# Mutations in a nanobody directed at a PH domain-containing protein

The surface that the nanobody covers on its target, a PH domain-containing protein from Pseudomonadota, combines strands with loops and mixes hydrophobic with charged side chains. All structures and outcomes here are computed, and none is measured.

Target sequence: MPFDFKNATKTELKTEYDRIAKDMGDDQFFTKKELNFLPEVLGEGEQVLAFTSGLMDGNTWLITLTDRRIIFLDKGMVFGLKQSSISLDKVNAVSGETGIIFGSIKIEDGATQREIRNVLKKTVVKFVNKVRDALEARKSPASTNPGPAADVVSMLERLAALKTSGALTDAEFEMQKAKLLAG

Starting nanobody: QVQLVESGGGLVQAGGSLRLSCAASGATSSLETTTWFRQAPGKEREFVAAVIFVGGRTTYLPSVKGRFTISRDNAKNTVYLQMSSLKPEDTAVYYCGGQSSSSSSSGKEIDYWGQGTQVTVSS

Co-folded model of the target and the binder:
């Protein structure tokens, strides 16, 4: 369900952030100050899908997956917001490792590899999987009804079984197969 | 090398409070985390609470959340576990463990362990 991250009230944002944090298994995440600045960083209509946090370059960063990119945010107490992002189109690989309590995430683009350490174990696998899902969704953004393609394969198997059983002649099978593949 | 020493355990009645300490000494600048574990007789060691030093993030076992608070005093290189509303089920030996920046494990293993401190909660 689309959520209007840029124009939501503080209360609406908190509710949505709490929902995402629960999905990730990180019940302490909603107190992260970088979340307050996320609406300013997001583009119009950009959807937050997941977030986690971890150590990178000596600081703990908010790492956010959206439907467009992976965003890294660090809001210092004295200095302004540090941010960078990787477009999902530029992500070459994502992987995770888990230990007893914490783990790490590695994200590769064409130029660099970023390793995020001290990531809460519960969020490592979920974040990696959500990145992979987002990458797959970009390959097939209109995969709203995969059933027709999958149904065609299933129907062809069924037609082949009917021919083998003798329920269809060769001519009938080829005619039905041609109709199925045409449409 | 880092040495971890727990203290503050003891006998307390149900509903009572205790504060455990995990004092670190040696090459403490390399420590990145401290985690409290506990082990009851006949049970496996279980996670209780952890603090990540950079950023101060904490996480808790669900059954102790709201009753236990982990905190760190940077000046004393000491991590505390404040336990309140104690239940007999909290009876265990409590251990602190530390993870180091010099570890090649990427946070997969505890690099240093303390000796443990007994907590006994009577009904």

Numbering is sequential along each chain, rather than by an antibody scheme. Residues belong to the binder unless labelled as the target's. Each candidate is built from and compared with the parent sequence, the best design up to that point.

## T33D + S101A + S106G + K108D

T33 in CDR1 rests on target F102. In CDR3, S101 and S106 lack stable contacts, while K108 forms a salt bridge with target E97 and touches target G99 and I100.

This set seems to hurt predicted binding severely, and no reliable pose emerges. Aspartates beside a phenyl ring and a glutamate are plausible liabilities, though neither is tested alone.

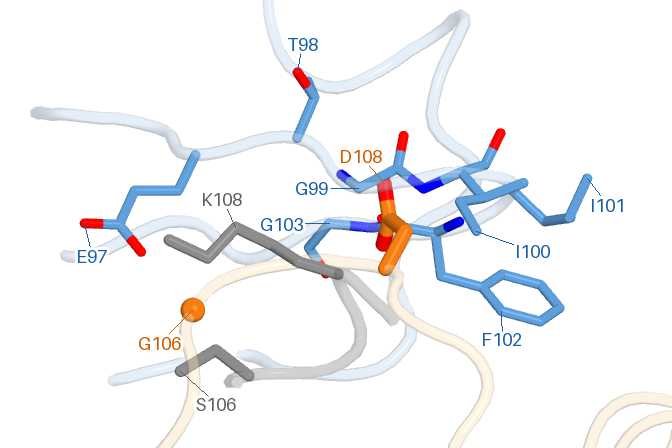
K108D and S106G near target E97 and I100, with the variant laid onto the earlier pose (old side chains gray, new ones orange, target blue). Only one of the repeated predictions is pictured each time, with dashes for its possible hydrogen bonds; the discussion ignores those that don't recur across predictions.

## E32D + I52L + G55Q + S106K

E32 in CDR1 pairs with target R117 and hydrogen-bonds to target N118. In CDR2, I52 lies against target F102 and N118, and G55 grazes target T60. S106 has no regular partner.

The combination tends to worsen predicted binding. Its placement is uncertain, so shortened reach at 32 and altered shape at 52 are only possible causes.

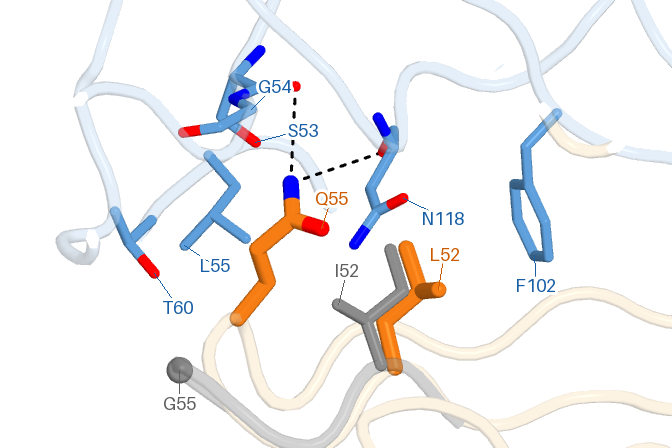
G55Q and I52L near target L55, T60 and F102.

## S106E + G107P

Both positions lie in CDR3, where S106 makes no lasting contact and G107 only brushes target F102.

The pair is a predicted setback, with no dependable pose. The old contacts do not explain this, although proline may restrict a backbone that glycine leaves flexible.

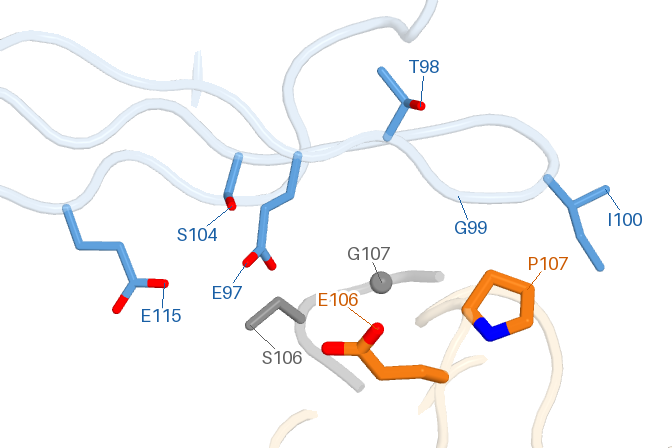
G107P and S106E near target E97 and I100, with the variant laid onto the earlier pose.

## V54D + R57D + Q99L + G107F

In CDR2, V54 contacts target L55 and N59 and makes a backbone hydrogen bond to target T60, while R57 leans on target F29. Q99 and G107 in CDR3 skim target F102.

With these mutations, predicted affinity falls sharply and the binder cannot be placed reliably. Carboxylates are costly to shield from water and probably suit these largely nonpolar contacts poorly.

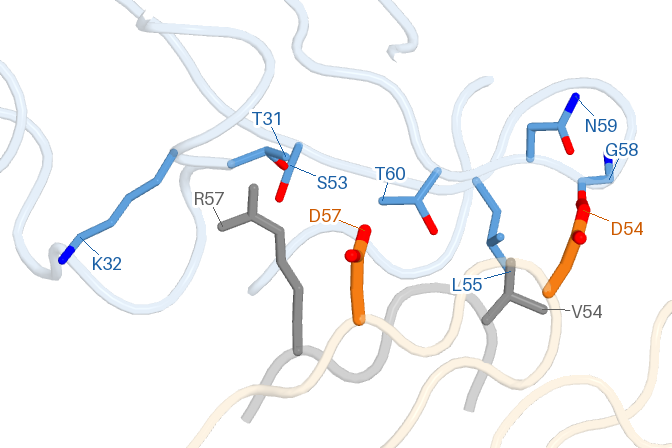
V54D and R57D near target T31, L55 and T60.

## T59I + S106G + K108Y + E109D

T59 in CDR2 touches target L120, and K108 holds the salt bridge to target E97. Nearby, E109 grazes target I100 and S106 is unengaged.

Predicted affinity is diminished relative to the parent sequence, and the pose is unresolved. Losing the lysine's charge may contribute, but the other mutations cloud that inference.

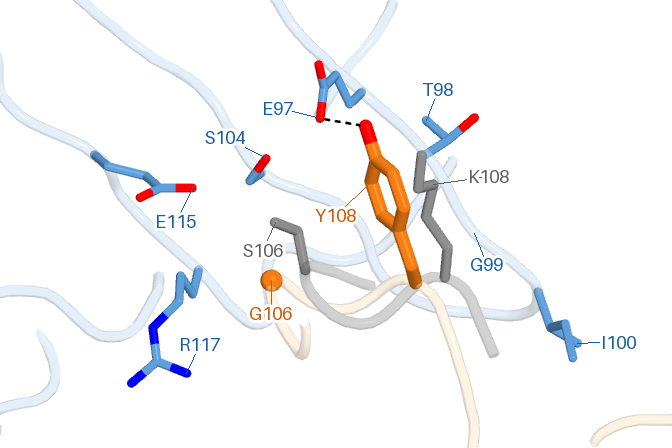
K108Y and S106G near target E97, G99 and I100.

## S30R + R57L + S104Y + D111Q

R57 leans on target F29. S30 in CDR1, and S104 and D111 in CDR3, have no consistent contacts.

This set seems to help predicted binding and becomes the parent sequence. Y104 lies across target E97, T98, F102, G103 and S104, hydrogen-bonding to target N118 and, through the backbone, to target E97. L57 contacts target F29 and T31, while R30 and Q111 stay unengaged. Elsewhere, I52 reaches target F29, Q99 bonds to target N118, and E109 bonds to the backbone of target I101. The tyrosine and leucine probably help by covering more surface, though neither is isolated.

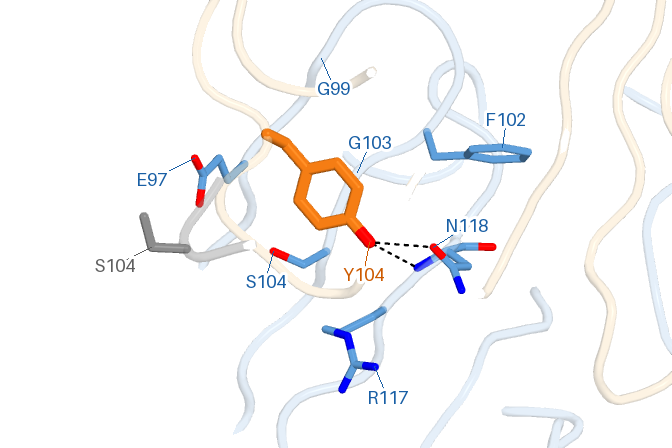
S104Y near target E97, F102 and N118, with the old binder laid onto the new pose.

## I52S + T59V

I52 now spans target F29, F102 and N118. T59 touches target L120 and hydrogen-bonds to target D26.

The pair tends to worsen predicted binding greatly, leaving no trustworthy pose. Serine gives up nonpolar bulk between two aromatic rings and valine lacks threonine's hydroxyl, so either could be responsible.

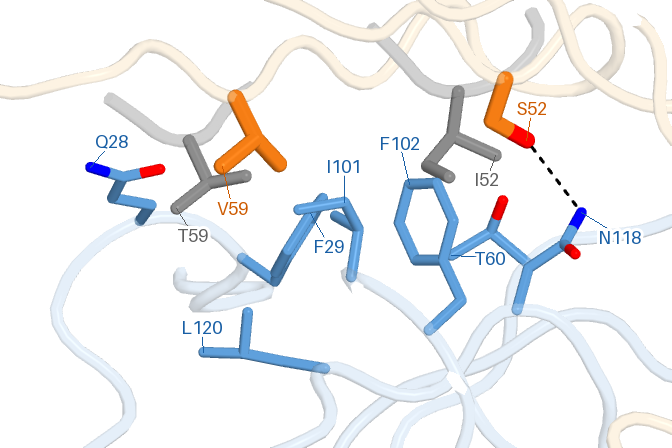
T59V and I52S near target F29, F102 and L120.

## T35P + F53G + T58Y + Y104K

T35 in CDR1 rests on target I101. In CDR2, F53 has no stable partner and T58 brushes target F29. Y104 holds its broad site between target E97 and N118.

The result is a predicted improvement, and all four mutations carry forward. P35 keeps the contact with target I101, G53 grazes target L55 and T60, and Y58 grazes target Q28 and F29. K104 loses all of the tyrosine's contacts. E32 and I52 gain target L55 as V54 releases it, while E32 loses target N118 and T33 loses target F102. These contacts do not readily explain the gain; proline and glycine may reshape the loops enough to outweigh the losses.

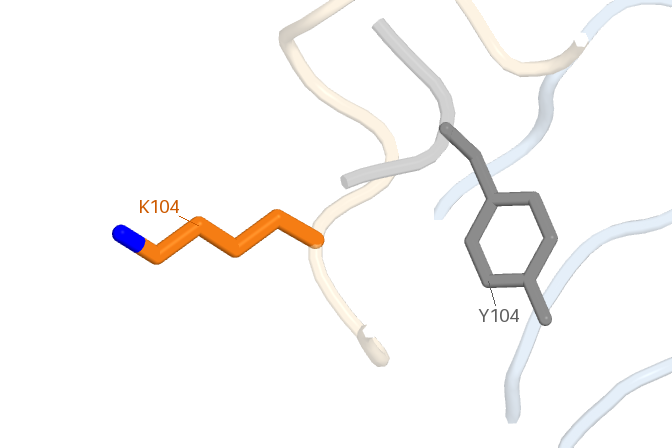
Y104K, with the old binder laid onto the new pose and no target residue close enough to draw.

## I52V + L57F + S105R + E109D

I52 contacts target F29, L55, F102 and N118, and L57 contacts target F29, F30, T31 and T60. E109 lies along target G99 to I101 and hydrogen-bonds to the backbone of target I100 to F102. S105 in CDR3 is unengaged.

With these mutations, predicted affinity drops steeply. The pose shifts: V52 loses target F29, F57 touches only target G54 and T60, and neither R105 nor D109 holds a contact. Aspartate may be too short to reach the loop backbone, compounding a poorer CDR2 fit.

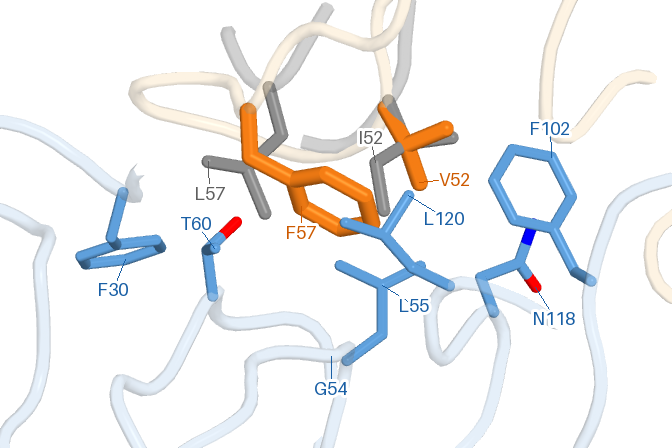
L57F and I52V near target F30, L55 and T60.

## L57S + S101Q

L57 sits against target F29, F30, T31 and T60, while S101 skims target R117.

Predicted affinity is greatly diminished. S57 retains target F30 and hydrogen-bonds to target S53, I52 gains a backbone bond to target T60, and Q101 still only skims the arginine. The new polar contacts apparently cannot replace leucine's packing.

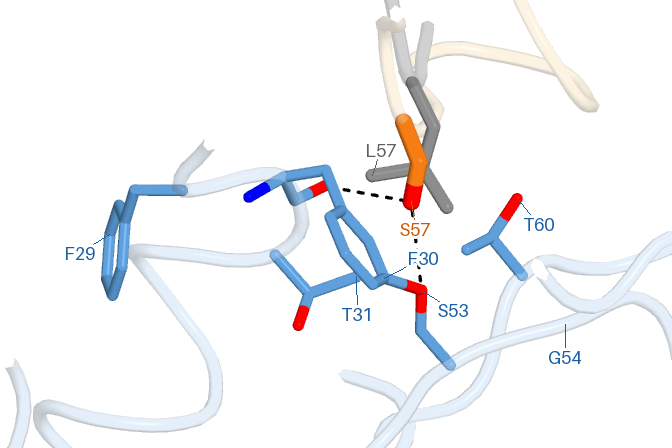
L57S near target F29, F30 and S53.

## I52F + L57F + T59R + S103D

I52 and L57 share target F29, with I52 also on target F102 and L57 on target T60. T59 contacts target F29 and L120. S103 in CDR3 grazes target E115 and R117.

This set seems to hurt predicted binding badly, and no credible pose results. Three larger side chains may overcrowd the CDR2 contact.

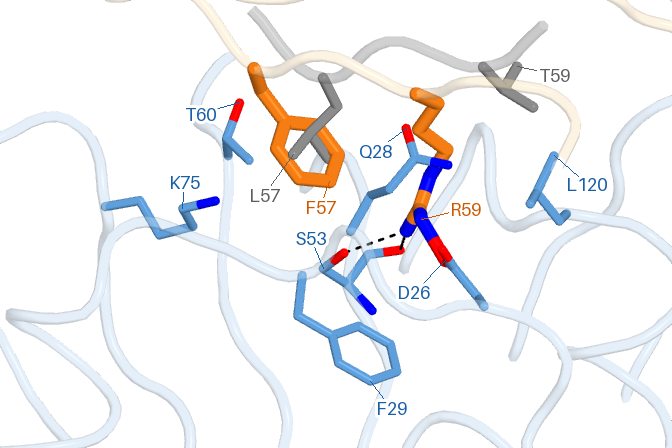
L57F and T59R near target F29, T60 and L120.

## G53E + L57Y

G53 lightly touches target L55 and T60, and L57 lies between target T60 and the loop around target F29.

The pair tends to worsen predicted binding substantially, without a dependable pose. Tyrosine may fit the leucine's site poorly, and glutamate may constrain the loop.

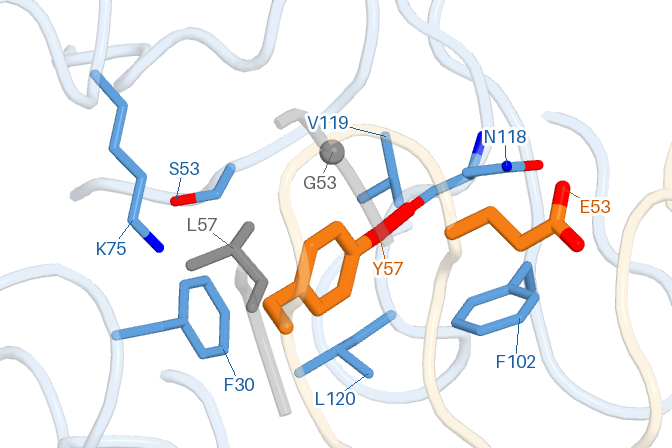
L57Y and G53E near target F30, S53 and F102.

## L57I + Y58F

L57 contacts target F29, F30, T31 and T60, while Y58 brushes target Q28 and F29.

These conservative mutations are a large predicted setback. I57 touches only target S53 and T60, and F58 grazes only target Q28. Isoleucine branches closer to the backbone than leucine, so shape probably matters as well as hydrophobicity, although the lost hydroxyl at 58 could contribute.

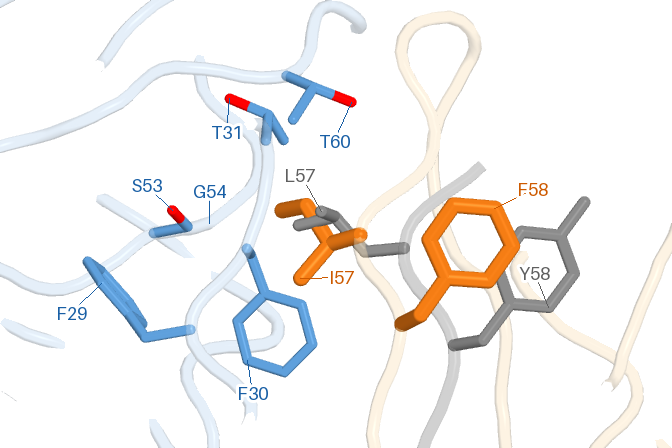
L57I and Y58F near target F29, S53 and T60.

## K104Y + S105G

Neither K104 nor S105, neighbours in CDR3, holds a steady contact with the target.

With this pair, predicted affinity rises, and the candidate becomes the parent sequence. Y104 recovers its whole site, including the hydrogen bonds to target E97 and N118, and G105 adds a backbone bond to target E97. T59 and Q99 gain target F102, and S101 settles on target R117. E32 loses its salt bridge, and E109 its packing with target G99 and I100. The recurring site suggests that tyrosine suits it, with a ring to cover the surface and a hydroxyl for hydrogen bonding; glycine may ease the fit.

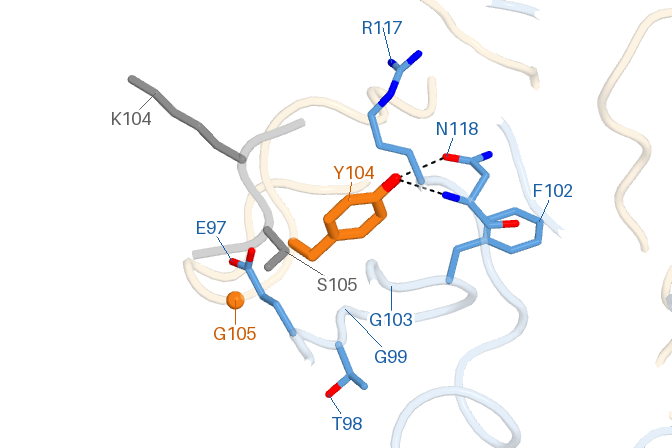
K104Y and S105G near target E97, F102 and N118, with the old binder laid onto the new pose.

## E32D + L57R + S100T + Y104S

E32 rests on target L55, L57 and Y104 occupy their established sites, and S100 in CDR3 is unengaged.

Predicted affinity is much diminished. S104 and T100 hold no contacts, and D32 only grazes target N118. R57 forms a salt bridge with target E34 and touches target T31, S53 and T60, but leaves target F29 and F30. Y60 gains a backbone bond to target Q28, while T59 loses target F29 and F102 and S101 loses target R117. The new bonds apparently cannot offset so much lost packing.

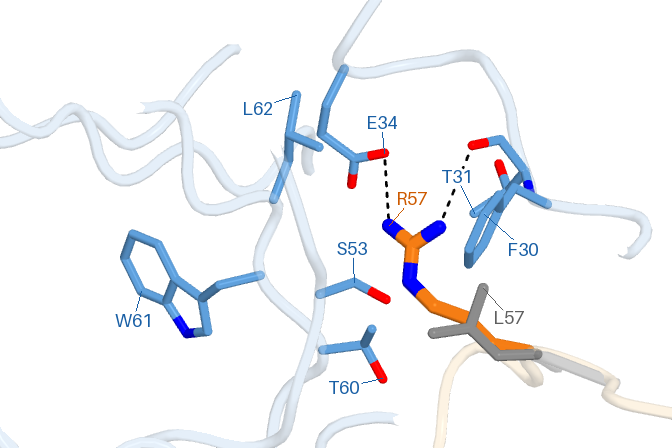
L57R near target T31, E34 and T60.

## P35S + G53L + T59S + S101G

P35 rests on target I101, and G53 skims target L55 and T60. T59 contacts target F29, F102 and L120, and S101 touches target R117.

This set seems to hurt predicted binding heavily. S35, S59 and G101 make only glancing contacts, and L53 has no stable partner. E32 regains target R117 and N118 and T33 regains target F102, but I52 loses target L55 and L57 loses target T31 and T60. Smaller side chains and a displaced CDR2 probably loosen the interface.

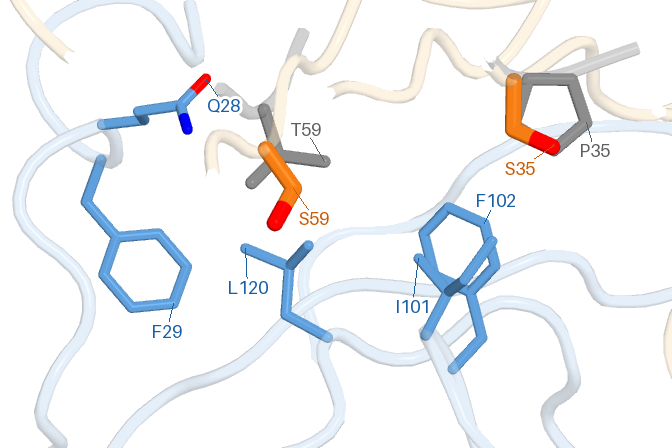
T59S and P35S near target F29, I101 and L120.

## I52M + G53L + T59W + Q99T

I52 and T59 both contact target F29 and F102, and G53 grazes target L55 and T60. Q99 lies on target F102 and hydrogen-bonds to target N118.

The combination tends to worsen predicted binding considerably. W59 keeps threonine's partners, but M52 loses both phenylalanines, T99 makes only marginal contacts, and L53 makes no stable ones. A50 in CDR2 leaves target F102 and L57 leaves target F29. E32 and T33 again recover their starting contacts, which apparently cannot compensate for weaker packing around the two rings.

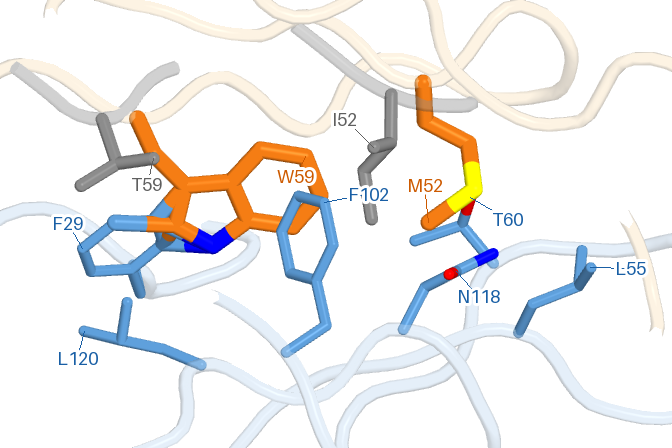
T59W and I52M near target F29, F102 and L120.

## The final design

The best design comes from K104Y + S105G and differs from the start by S30R + T35P + F53G + R57L + T58Y + S104Y + S105G + D111Q. Its predicted binding is far better than the starting nanobody's, and its interface is modelled with confidence.

Final sequence: QVQLVESGGGLVQAGGSLRLSCAASGATSRLETTPWFRQAPGKEREFVAAVIGVGGLYTYLPSVKGRFTISRDNAKNTVYLQMSSLKPEDTAVYYCGGQSSSSYGSGKEIQYWGQGTQVTVSS

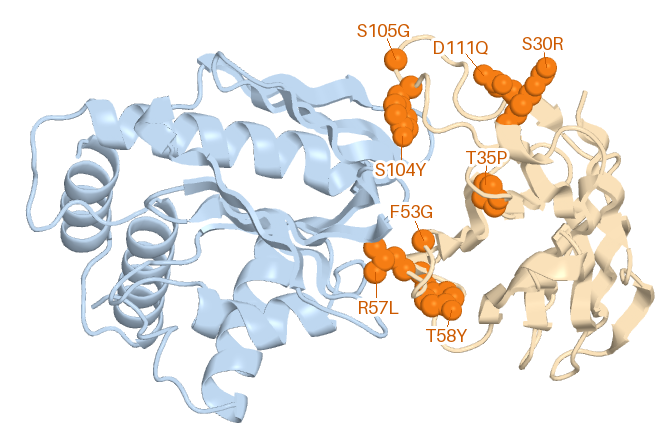
The final complex, with the target pale blue, the binder pale orange and side chains that differ from the start as orange spheres.

## What the predictions favor

The predictions favor closely fitted, mostly nonpolar cover for target F29, L55, F102 and L120. CDR2 supplies it through A50, isoleucine at 52, leucine at 57 and threonine at 59. Every candidate replacing I52, L57 or T59 fares worse, even with similar side chains, although none of these mutations is tested alone. Flexible glycine at 53 and proline at 35 accompany the preferred arrangement, and framework F37 and F47 join P35 around target I101.

In CDR3, the models favor tyrosine at 104 with glycine at 105 against the strand bearing target E97, although one candidate improves despite losing that tyrosine. Long polar side chains serve elsewhere: Q99 reaches target N118, and E109 reaches the backbone of target I100 to F102.

The predictions disfavor carboxylates at nonpolar contacts, shorter side chains at 99 or 109, and aromatic or small polar residues at 52 and 57. They also argue against trading the packing on target F29 and F102 for an extra salt bridge or hydrogen bond.